Antibody Fv variants against a Reichenbachiella dehydratase

The target is 3-hydroxyacyl-ACP dehydratase from Reichenbachiella, or possibly one domain of it. The site lies across beta strands and neighbouring loops, where lysines and a glutamate sit beside hydrophobic side chains.

Target sequence: MKALINRDRITEYIPQKAPIVMIDELLTCTDVEVISQLEVREDNMFVYEGEMTESGLIENIAQTVAAKAGYECHQQQIPVPLGFIGAVSKVSIVQRPKVGSKIRTTVTIKNDVMGIMIISGSSEEDGQPLAHCEMKIMIQQG

Starting Fv: VH: QVQLVQSGAEVKKPGASVKVSCKAFGYTLTPHIIHWVRQAPGQGLEWVGWIIFKNGITRYAQKFQGRVTMTRDTSISTAYMELSRLRSDDTAVYYCAREESDLFNAIGSWGQGTMVTVSS VL: DIQMTQSPSSVSASVGDRVTIACQASQYIMQFLNWYQQRPGKAPQLLIYAASNLHSGVPSRFSGSGSGTDFTLTINSLQPEDFATYYCQQNLDDPYTFGGGTKLEIK

A model of the two together, with the target as the first chain:
Amino acid sequence: MKALINRDRITEYIPQKAPIVMIDELLTCTDVEVISQLEVREDNMFVYEGEMTESGLIENIAQTVAAKAGYECHQQQIPVPLGFIGAVSKVSIVQRPKVGSKIRTTVTIKNDVMGIMIISGSSEEDGQPLAHCEMKIMIQQG
Amino acid sequence: QVQLVQSGAEVKKPGASVKVSCKAFGYTLTPHIIHWVRQAPGQGLEWVGWIIFKNGITRYAQKFQGRVTMTRDTSISTAYMELSRLRSDDTAVYYCAREESDLFNAIGSWGQGTMVTVSS
Amino acid sequence: DIQMTQSPSSVSASVGDRVTIACQASQYIMQFLNWYQQRPGKAPQLLIYAASNLHSGVPSRFSGSGSGTDFTLTINSLQPEDFATYYCQQNLDDPYTFGGGTKLEIK
Repeated sequence: MKALINRDRITEYIPQKAPIVMIDELLTCTDVEVISQLEVREDNMFVYEGEMTESGLIENIAQTVAAKAGYECHQQQIPVPLGFIGAVSKVSIVQRPKVGSKIRTTVTIKNDVMGIMIISGSSEEDGQPLAHCEMKIMIQQG
Repeated sequence: QVQLVQSGAEVKKPGASVKVSCKAFGYTLTPHIIHWVRQAPGQGLEWVGWIIFKNGITRYAQKFQGRVTMTRDTSISTAYMELSRLRSDDTAVYYCAREESDLFNAIGSWGQGTMVTVSS
Repeated sequence: DIQMTQSPSSVSASVGDRVTIACQASQYIMQFLNWYQQRPGKAPQLLIYAASNLHSGVPSRFSGSGSGTDFTLTINSLQPEDFATYYCQQNLDDPYTFGGGTKLEIK
């Protein structure tokens, strides 16, 4: 599958910069589904003792959502609005991935109206679940 | 339009287990989260937990941890809740309920309830 | 856990009256507050979601207001079918907690 945004360009589409970038590629971006990919690297700031932390997995999901906003606003040539995560809920961390793992993250947009976005995010490695959560995101309206 | 139909009333002795079923008619449960909520006689509503129907991920209220198991069978659109080591204070009506993402995750559809009575 | 406090625990009113039920969250929950009606012997039914939005089929005499921590359900011009128990519920975060309920009785 050809990525919509490759690793060289991903920082143009999210507000995070090195060293806190938690996605490598944006693979899919529709109104209802966003898919990203990340290789877990030893120098990643969310890696501790050879494994990515639970916080790293949640941040990866959050940055996948941010990449959707960046991608869509880029295509429309408009500024990316500010967003706040109001809650992270329904959290399940099944396994922490090791250095060298490739994480595929799928975000489903469950609701996006009236300045509130509700998403579910699931990450996996080779079909095996790693993490799941739901995020309620307040989007600043212009 | 969604109809959630639960299994019938159960009478159990302390220490036994009960498994309540909740079957959806008219629509699939696959994209939805199913909650279980109970109500002891004359009391308010108490959340037991949820299951994500698609992948089986669950979360339980702390007081039920270790005694409750929520499962599902995607081929027949059915969710299950099993409560073990029953006590008399587990006597309640147990509801399954579907979370509606287009209602900002509010619970929009409820089963009819299953009375579980625990008595010696 | 987020605690939900309803007041009053019961209220007596007459058909045609206006009734207000309060619900307070122990922490900020934005608009993630729902209201349910439960008639005797029946499952709860959704009335209001996201603090102020009427669910499909709910009469316009019901309204919800508030955000943050303080929320109100108002029933204008009570009808005989409105005598039931009302529950608020937060759904910002797990566990989705309910208020203690408000029983609305005919005077």

All structures and binding effects here were computed, and only experiments could confirm them. Residues are numbered sequentially along each chain, not by an antibody scheme.

1. Light-chain Leu92Asp and Tyr96Trp changed CDR-L3, where the leucine lay against target Ala87 and made a backbone hydrogen bond to Lys136, and the tyrosine hydrogen-bonded to target Lys90. The pair was predicted to diminish binding sharply, and the start remained the running best. No reliable bound structure emerged to explain why.

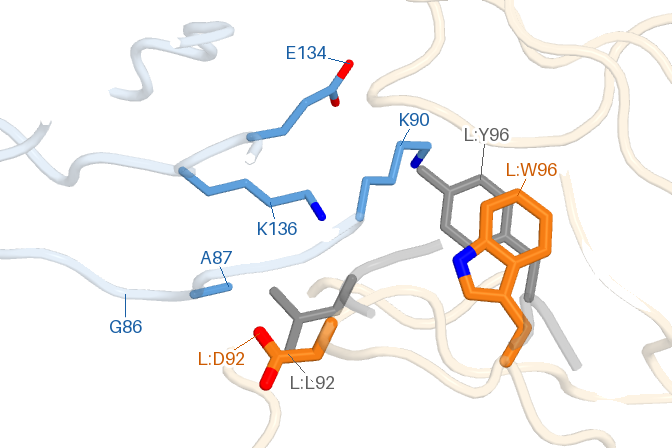
Light-chain Leu92Asp and Tyr96Trp near target Ala87, Lys90 and Lys136, with old side chains gray, new ones orange and target residues blue. Only one of the repeated predictions is pictured each time, with dashes for its possible hydrogen bonds; the text follows the consensus of the predictions, so the two can differ.

2. Heavy-chain Ile33Tyr and Phe104Leu replaced a CDR-H1 isoleucine touching target Lys90 and a CDR-H3 phenylalanine touching target Asn111, Val113 and Ile116. Predicted affinity increased, and both edits were kept. Tyr33 still met Lys90 and added hydrogen bonds to target His132 and Glu134, while Leu104 contacted Asn111, Val113 and Met114. The added bonds may have helped, but neither edit was tested alone.

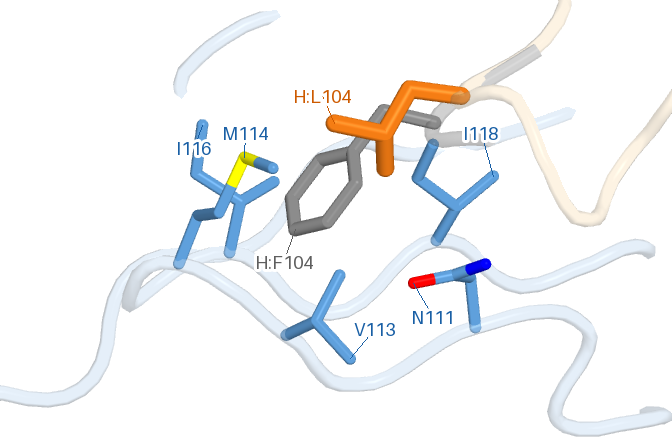
Heavy-chain Phe104Leu with target Asn111, Val113, Met114 and Ile116.

3. Light-chain Gln31Ile replaced a CDR-L1 glutamine that only grazed target Met114 and Ile116. The edit was predicted to boost binding and joined the running best. The isoleucine settled against Ile116, suggesting that this hydrophobic patch suited a nonpolar neighbour better than an amide.

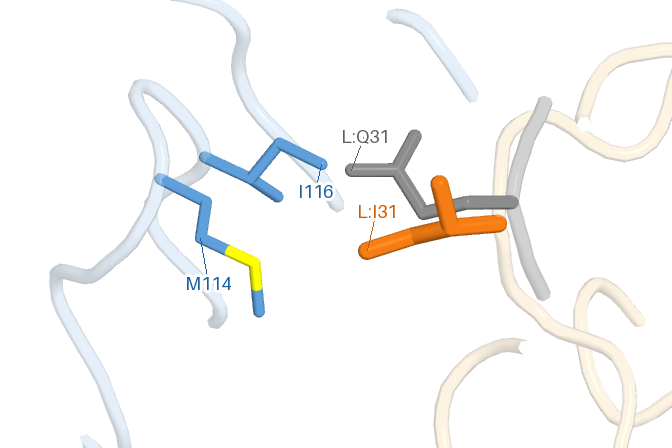
Light-chain Gln31Ile with target Met114 and Ile116.

4. Heavy-chain Asn105Gln lengthened a CDR-H3 side chain that hydrogen-bonded to target Glu134. It was computed to be strongly unfavorable and was dropped. The glutamine instead bonded to target Asn111 and touched Ile118, while light-chain Tyr96 lost its bond to target Lys90. The extra methylene probably carried the amide out of register with Glu134.

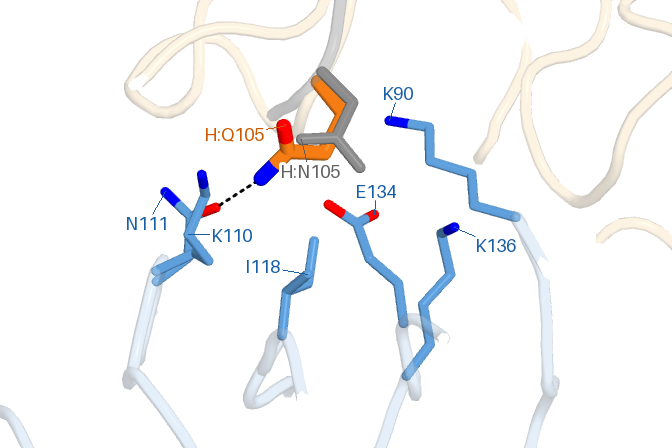
Heavy-chain Asn105Gln with target Asn111, Ile118 and Glu134.

5. Heavy-chain Ser101Asp and Leu104Val altered CDR-H3 residues resting on target Lys110 and Asn111, respectively. The modelled interface deteriorated, so neither was kept. Asp101 formed a salt bridge with Lys110 and a backbone hydrogen bond to Asn111, and Val104 touched target Val113. Light-chain Tyr96 again lost its bond to target Lys90. The new ion pair apparently did not offset the other changes.

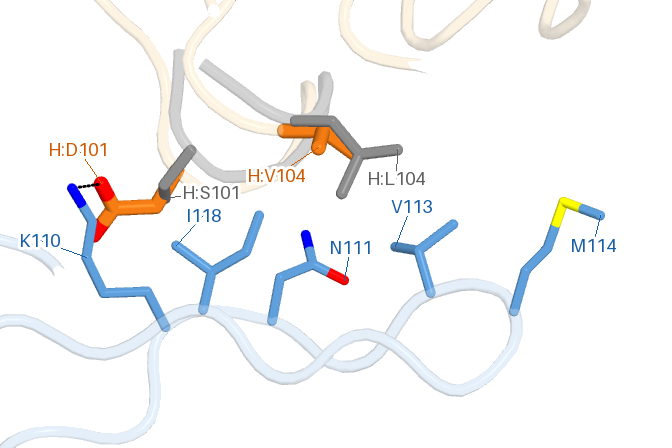
Heavy-chain Ser101Asp and Leu104Val with target Lys110, Asn111 and Val113.

6. Heavy-chain Leu104Phe was paired with light-chain Leu92Asp. The first leucine touched target Asn111, and the second touched target Ala87 and Lys136. Predicted affinity was essentially unchanged, and the running best stood. Phe104 met target Val113, while Asp92 kept the backbone bond to Lys136 and traded nonpolar contact for a salt bridge with it. Since Asp92 was accommodated here, Tyr96Trp became the likelier cause of the loss in variant 1.

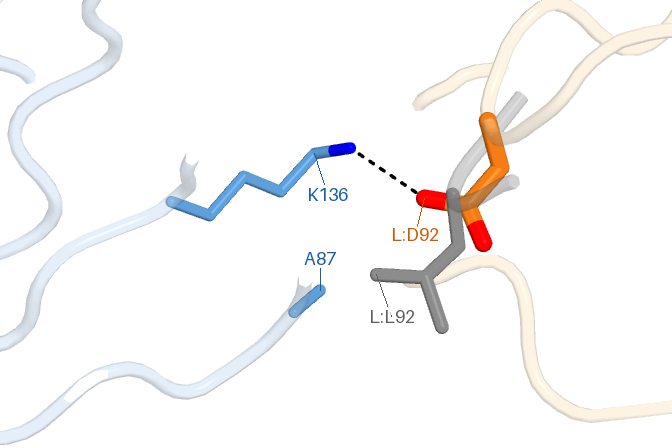
Light-chain Leu92Asp with target Ala87 and Lys136.

7. Heavy-chain Tyr33Asp and light-chain Asp94Phe replaced the tyrosine bonded to target His132 and Glu134 and a CDR-L3 aspartate bonded to the backbone of target Lys90. The pair was predicted to be tolerated, without gain, and was not adopted. Asp33 formed a salt bridge with Lys90 but sat near the like-charged Glu134, and Phe94 lay against Lys90. The new attraction may have balanced that repulsion and the lost hydrogen bonds.

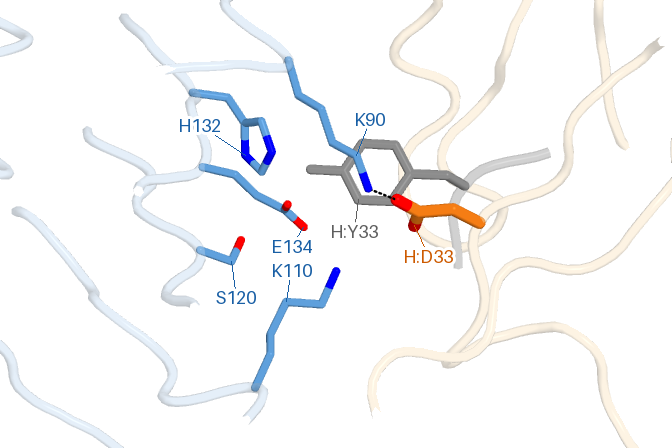
Heavy-chain Tyr33Asp with target Lys90, His132 and Glu134.

8. Heavy-chain Glu99Gln neutralized a CDR-H3 salt bridge partner of target Lys90, and light-chain Phe32Asp replaced a CDR-L1 ring lying on target Ile116, Ile118 and Lys136. Predicted affinity decreased steeply, and both were discarded. The complex could not be placed with confidence. Losing the ion pair or putting a carboxylate beside the isoleucines could each have been costly.

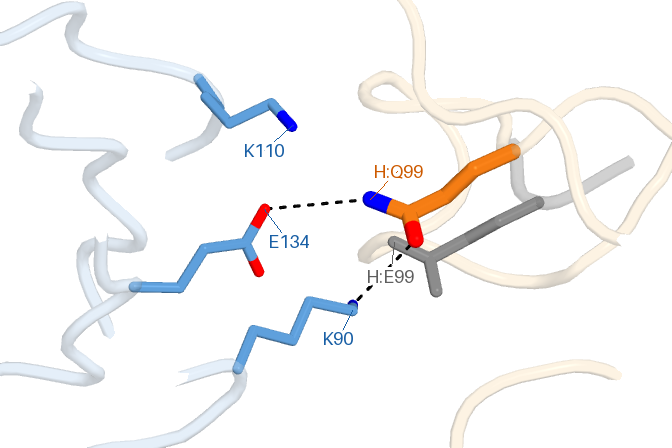
Heavy-chain Glu99Gln with target Lys90, Lys110 and Glu134.

9. Light-chain Phe32Trp enlarged that same ring over target Ile116, Ile118 and Lys136. The edit was predicted to be highly damaging, so phenylalanine stayed. Tryptophan touched the same residues, but at target Lys90, light-chain Asp94 lost its packing and light-chain Tyr96 its hydrogen bond. The bulkier ring may have shifted the light chain, though the contacts do not explain so large a loss.

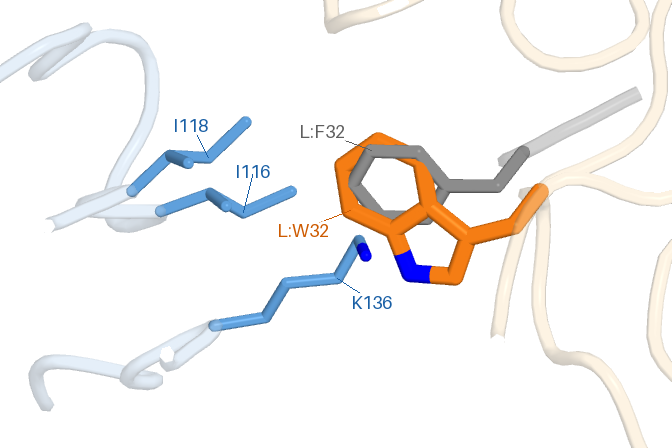
Light-chain Phe32Trp with target Ile116, Ile118 and Lys136.

10. Heavy-chain Ile52Leu and Thr58Ser changed CDR-H2, where the isoleucine contacted target His132 and the threonine brushed target Ser92. The pair was computed to be favorable and was carried forward. Both new residues touched those partners only lightly, while heavy-chain Ile57 gained contact with His132. The loop may have settled more comfortably, but the contacts give no clear reason and credit neither edit individually.

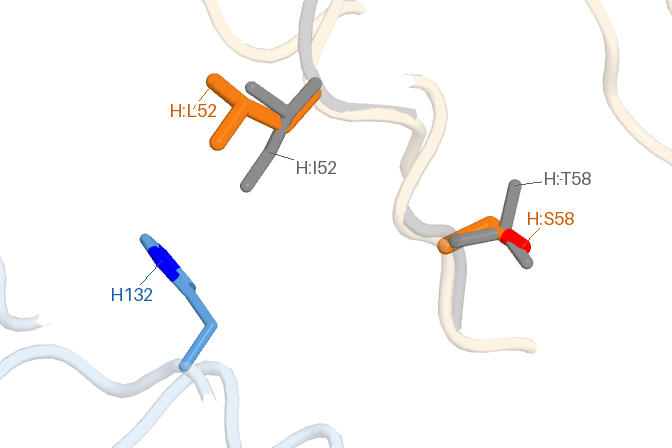
Heavy-chain Ile52Leu and Thr58Ser with target His132.

11. Light-chain Asp93Gln and Asp94Tyr replaced adjacent CDR-L3 aspartates, the first touching target Ser89 and the second bonded to the backbone of target Lys90. They were predicted to diminish binding greatly and were rejected. No dependable binding arrangement was found. Because variant 7 had accommodated an aromatic residue at position 94, losing Asp93, or both charges in this lysine-rich site, may have mattered more than bulk.

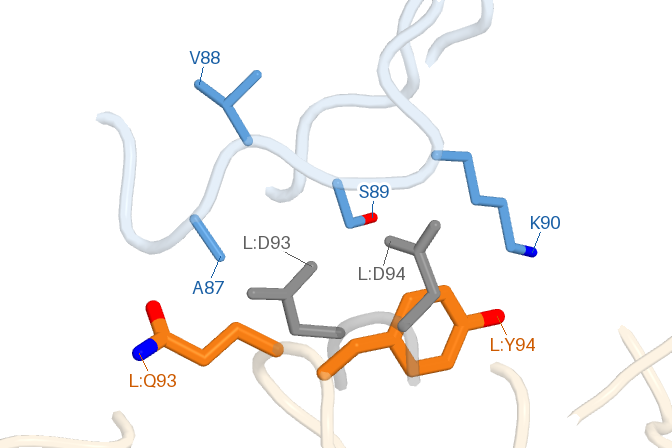
Light-chain Asp93Gln and Asp94Tyr with target Ser89 and Lys90.

12. Heavy-chain Trp50Ser removed a CDR-H2 ring that leaned on target Lys90. Predicted affinity decreased, and tryptophan was retained. Serine made no consistent target contact, and heavy-chain Tyr33 lost its hold on target Glu134. A large ring here probably both covered the lysine's aliphatic stem and supported nearby binder side chains.

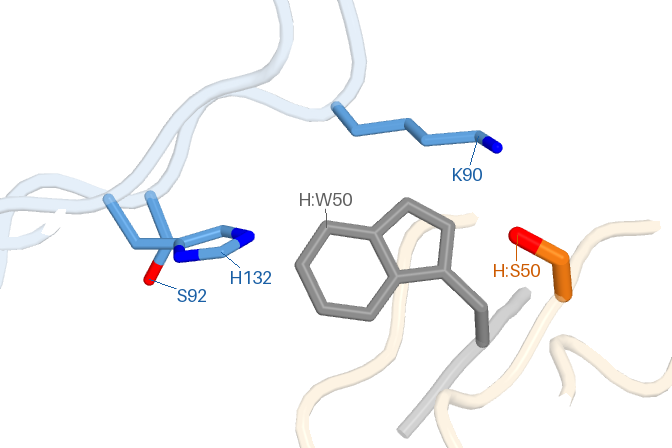
Heavy-chain Trp50Ser with target Lys90, Ser92 and His132.

13. Heavy-chain Tyr33Glu and Trp50Tyr changed rings flanking target Lys90, the first of which also bonded to target His132 and Glu134. The combination was computed to be roughly neutral, leaving the running best in place. Glu33 formed salt bridges with target Lys90 and Lys110, although close to the negative Glu134. Tyr50 lay against Lys90 and bonded to its backbone, plausibly providing the cover that serine could not.

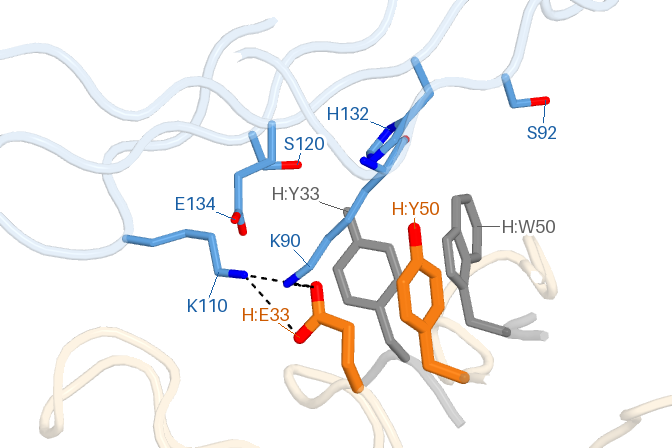
Heavy-chain Tyr33Glu and Trp50Tyr with target Lys90, Lys110, His132 and Glu134.

14. Light-chain Phe32Arg exchanged the ring on target Ile116, Ile118 and Lys136 for a long, basic side chain. It was predicted to be severely damaging and was set aside. There was no trustworthy bound model to inspect, but a positive charge would probably suit neither the isoleucines nor the lysine.

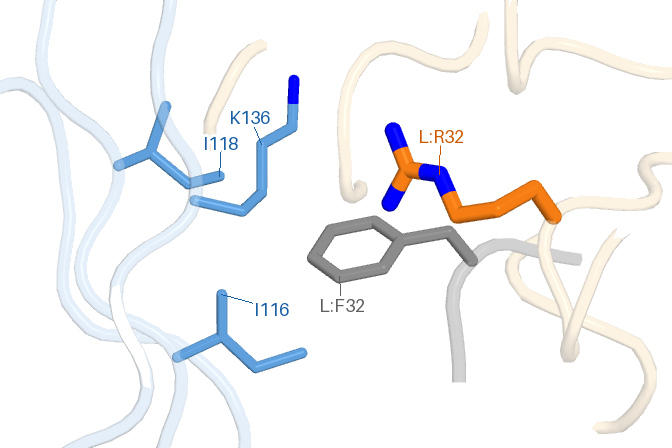
Light-chain Phe32Arg with target Ile116, Ile118 and Lys136.

15. Heavy-chain Ile57Asn replaced a CDR-H2 residue resting on target Val94 and His132, and light-chain Tyr96Asp replaced the tyrosine bonded to target Lys90. The modelled interface deteriorated, and neither edit was kept. Asn57 only skimmed target Ser92, and Asp96 found no lasting partner. Lost hydrophobic contact, an aspartate too short to reach Lys90, or both could account for the decline.

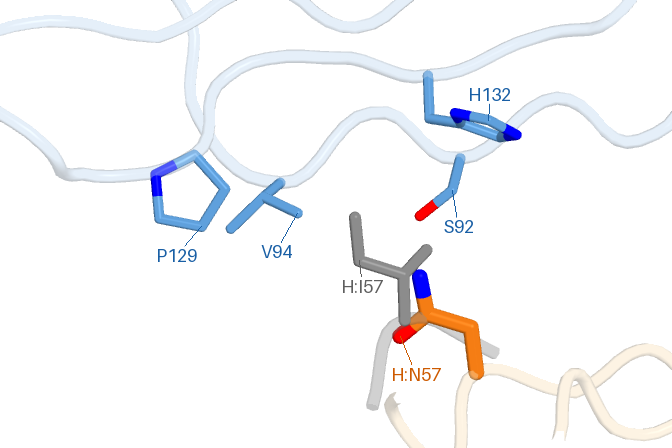
Heavy-chain Ile57Asn with target Ser92, Val94 and His132.

The best design overall was variant 10, carrying heavy-chain Ile33Tyr, Ile52Leu, Thr58Ser and Phe104Leu with light-chain Gln31Ile. It was predicted to bind far better than the start, and its interface was modelled with moderate confidence.

Final Fv: VH: QVQLVQSGAEVKKPGASVKVSCKAFGYTLTPHYIHWVRQAPGQGLEWVGWILFKNGISRYAQKFQGRVTMTRDTSISTAYMELSRLRSDDTAVYYCAREESDLLNAIGSWGQGTMVTVSS VL: DIQMTQSPSSVSASVGDRVTIACQASQYIMIFLNWYQQRPGKAPQLLIYAASNLHSGVPSRFSGSGSGTDFTLTINSLQPEDFATYYCQQNLDDPYTFGGGTKLEIK

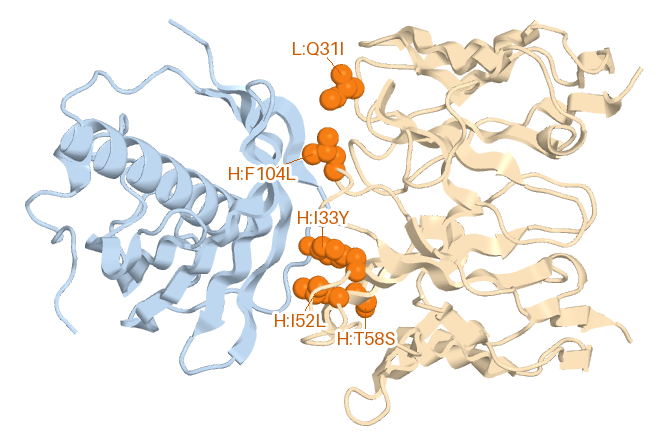
The whole final complex, with the target pale blue, the binder pale orange and side chains that differ from the start as orange spheres.

The predictions favor a binder that surrounds target Lys90 with aromatic and acidic side chains: a ring at heavy-chain position 50, heavy-chain Glu99, and light-chain Asp93, Asp94 and Tyr96 in the adjoining loop. Of these, only position 50 was tested alone. Near target His132 and Glu134, they favor the short amide of heavy-chain Asn105 and a polar partner at heavy-chain position 33, where tyrosine served and acids were tolerated in paired edits. Hydrophobic target residues call for nonpolar partners, chiefly light-chain Ile31 and Phe32 over Ile116 and Ile118, and probably heavy-chain Ile57 by Val94 and heavy-chain Leu104 by Val113.

The predictions argue against enlarging or charging light-chain Phe32, lengthening heavy-chain Asn105 or stripping the ring from heavy-chain position 50. Paired edits also caution against replacing light-chain Tyr96 or removing both CDR-L3 aspartates. Although the site is rich in lysines, no variant that introduced an acidic residue improved predicted binding.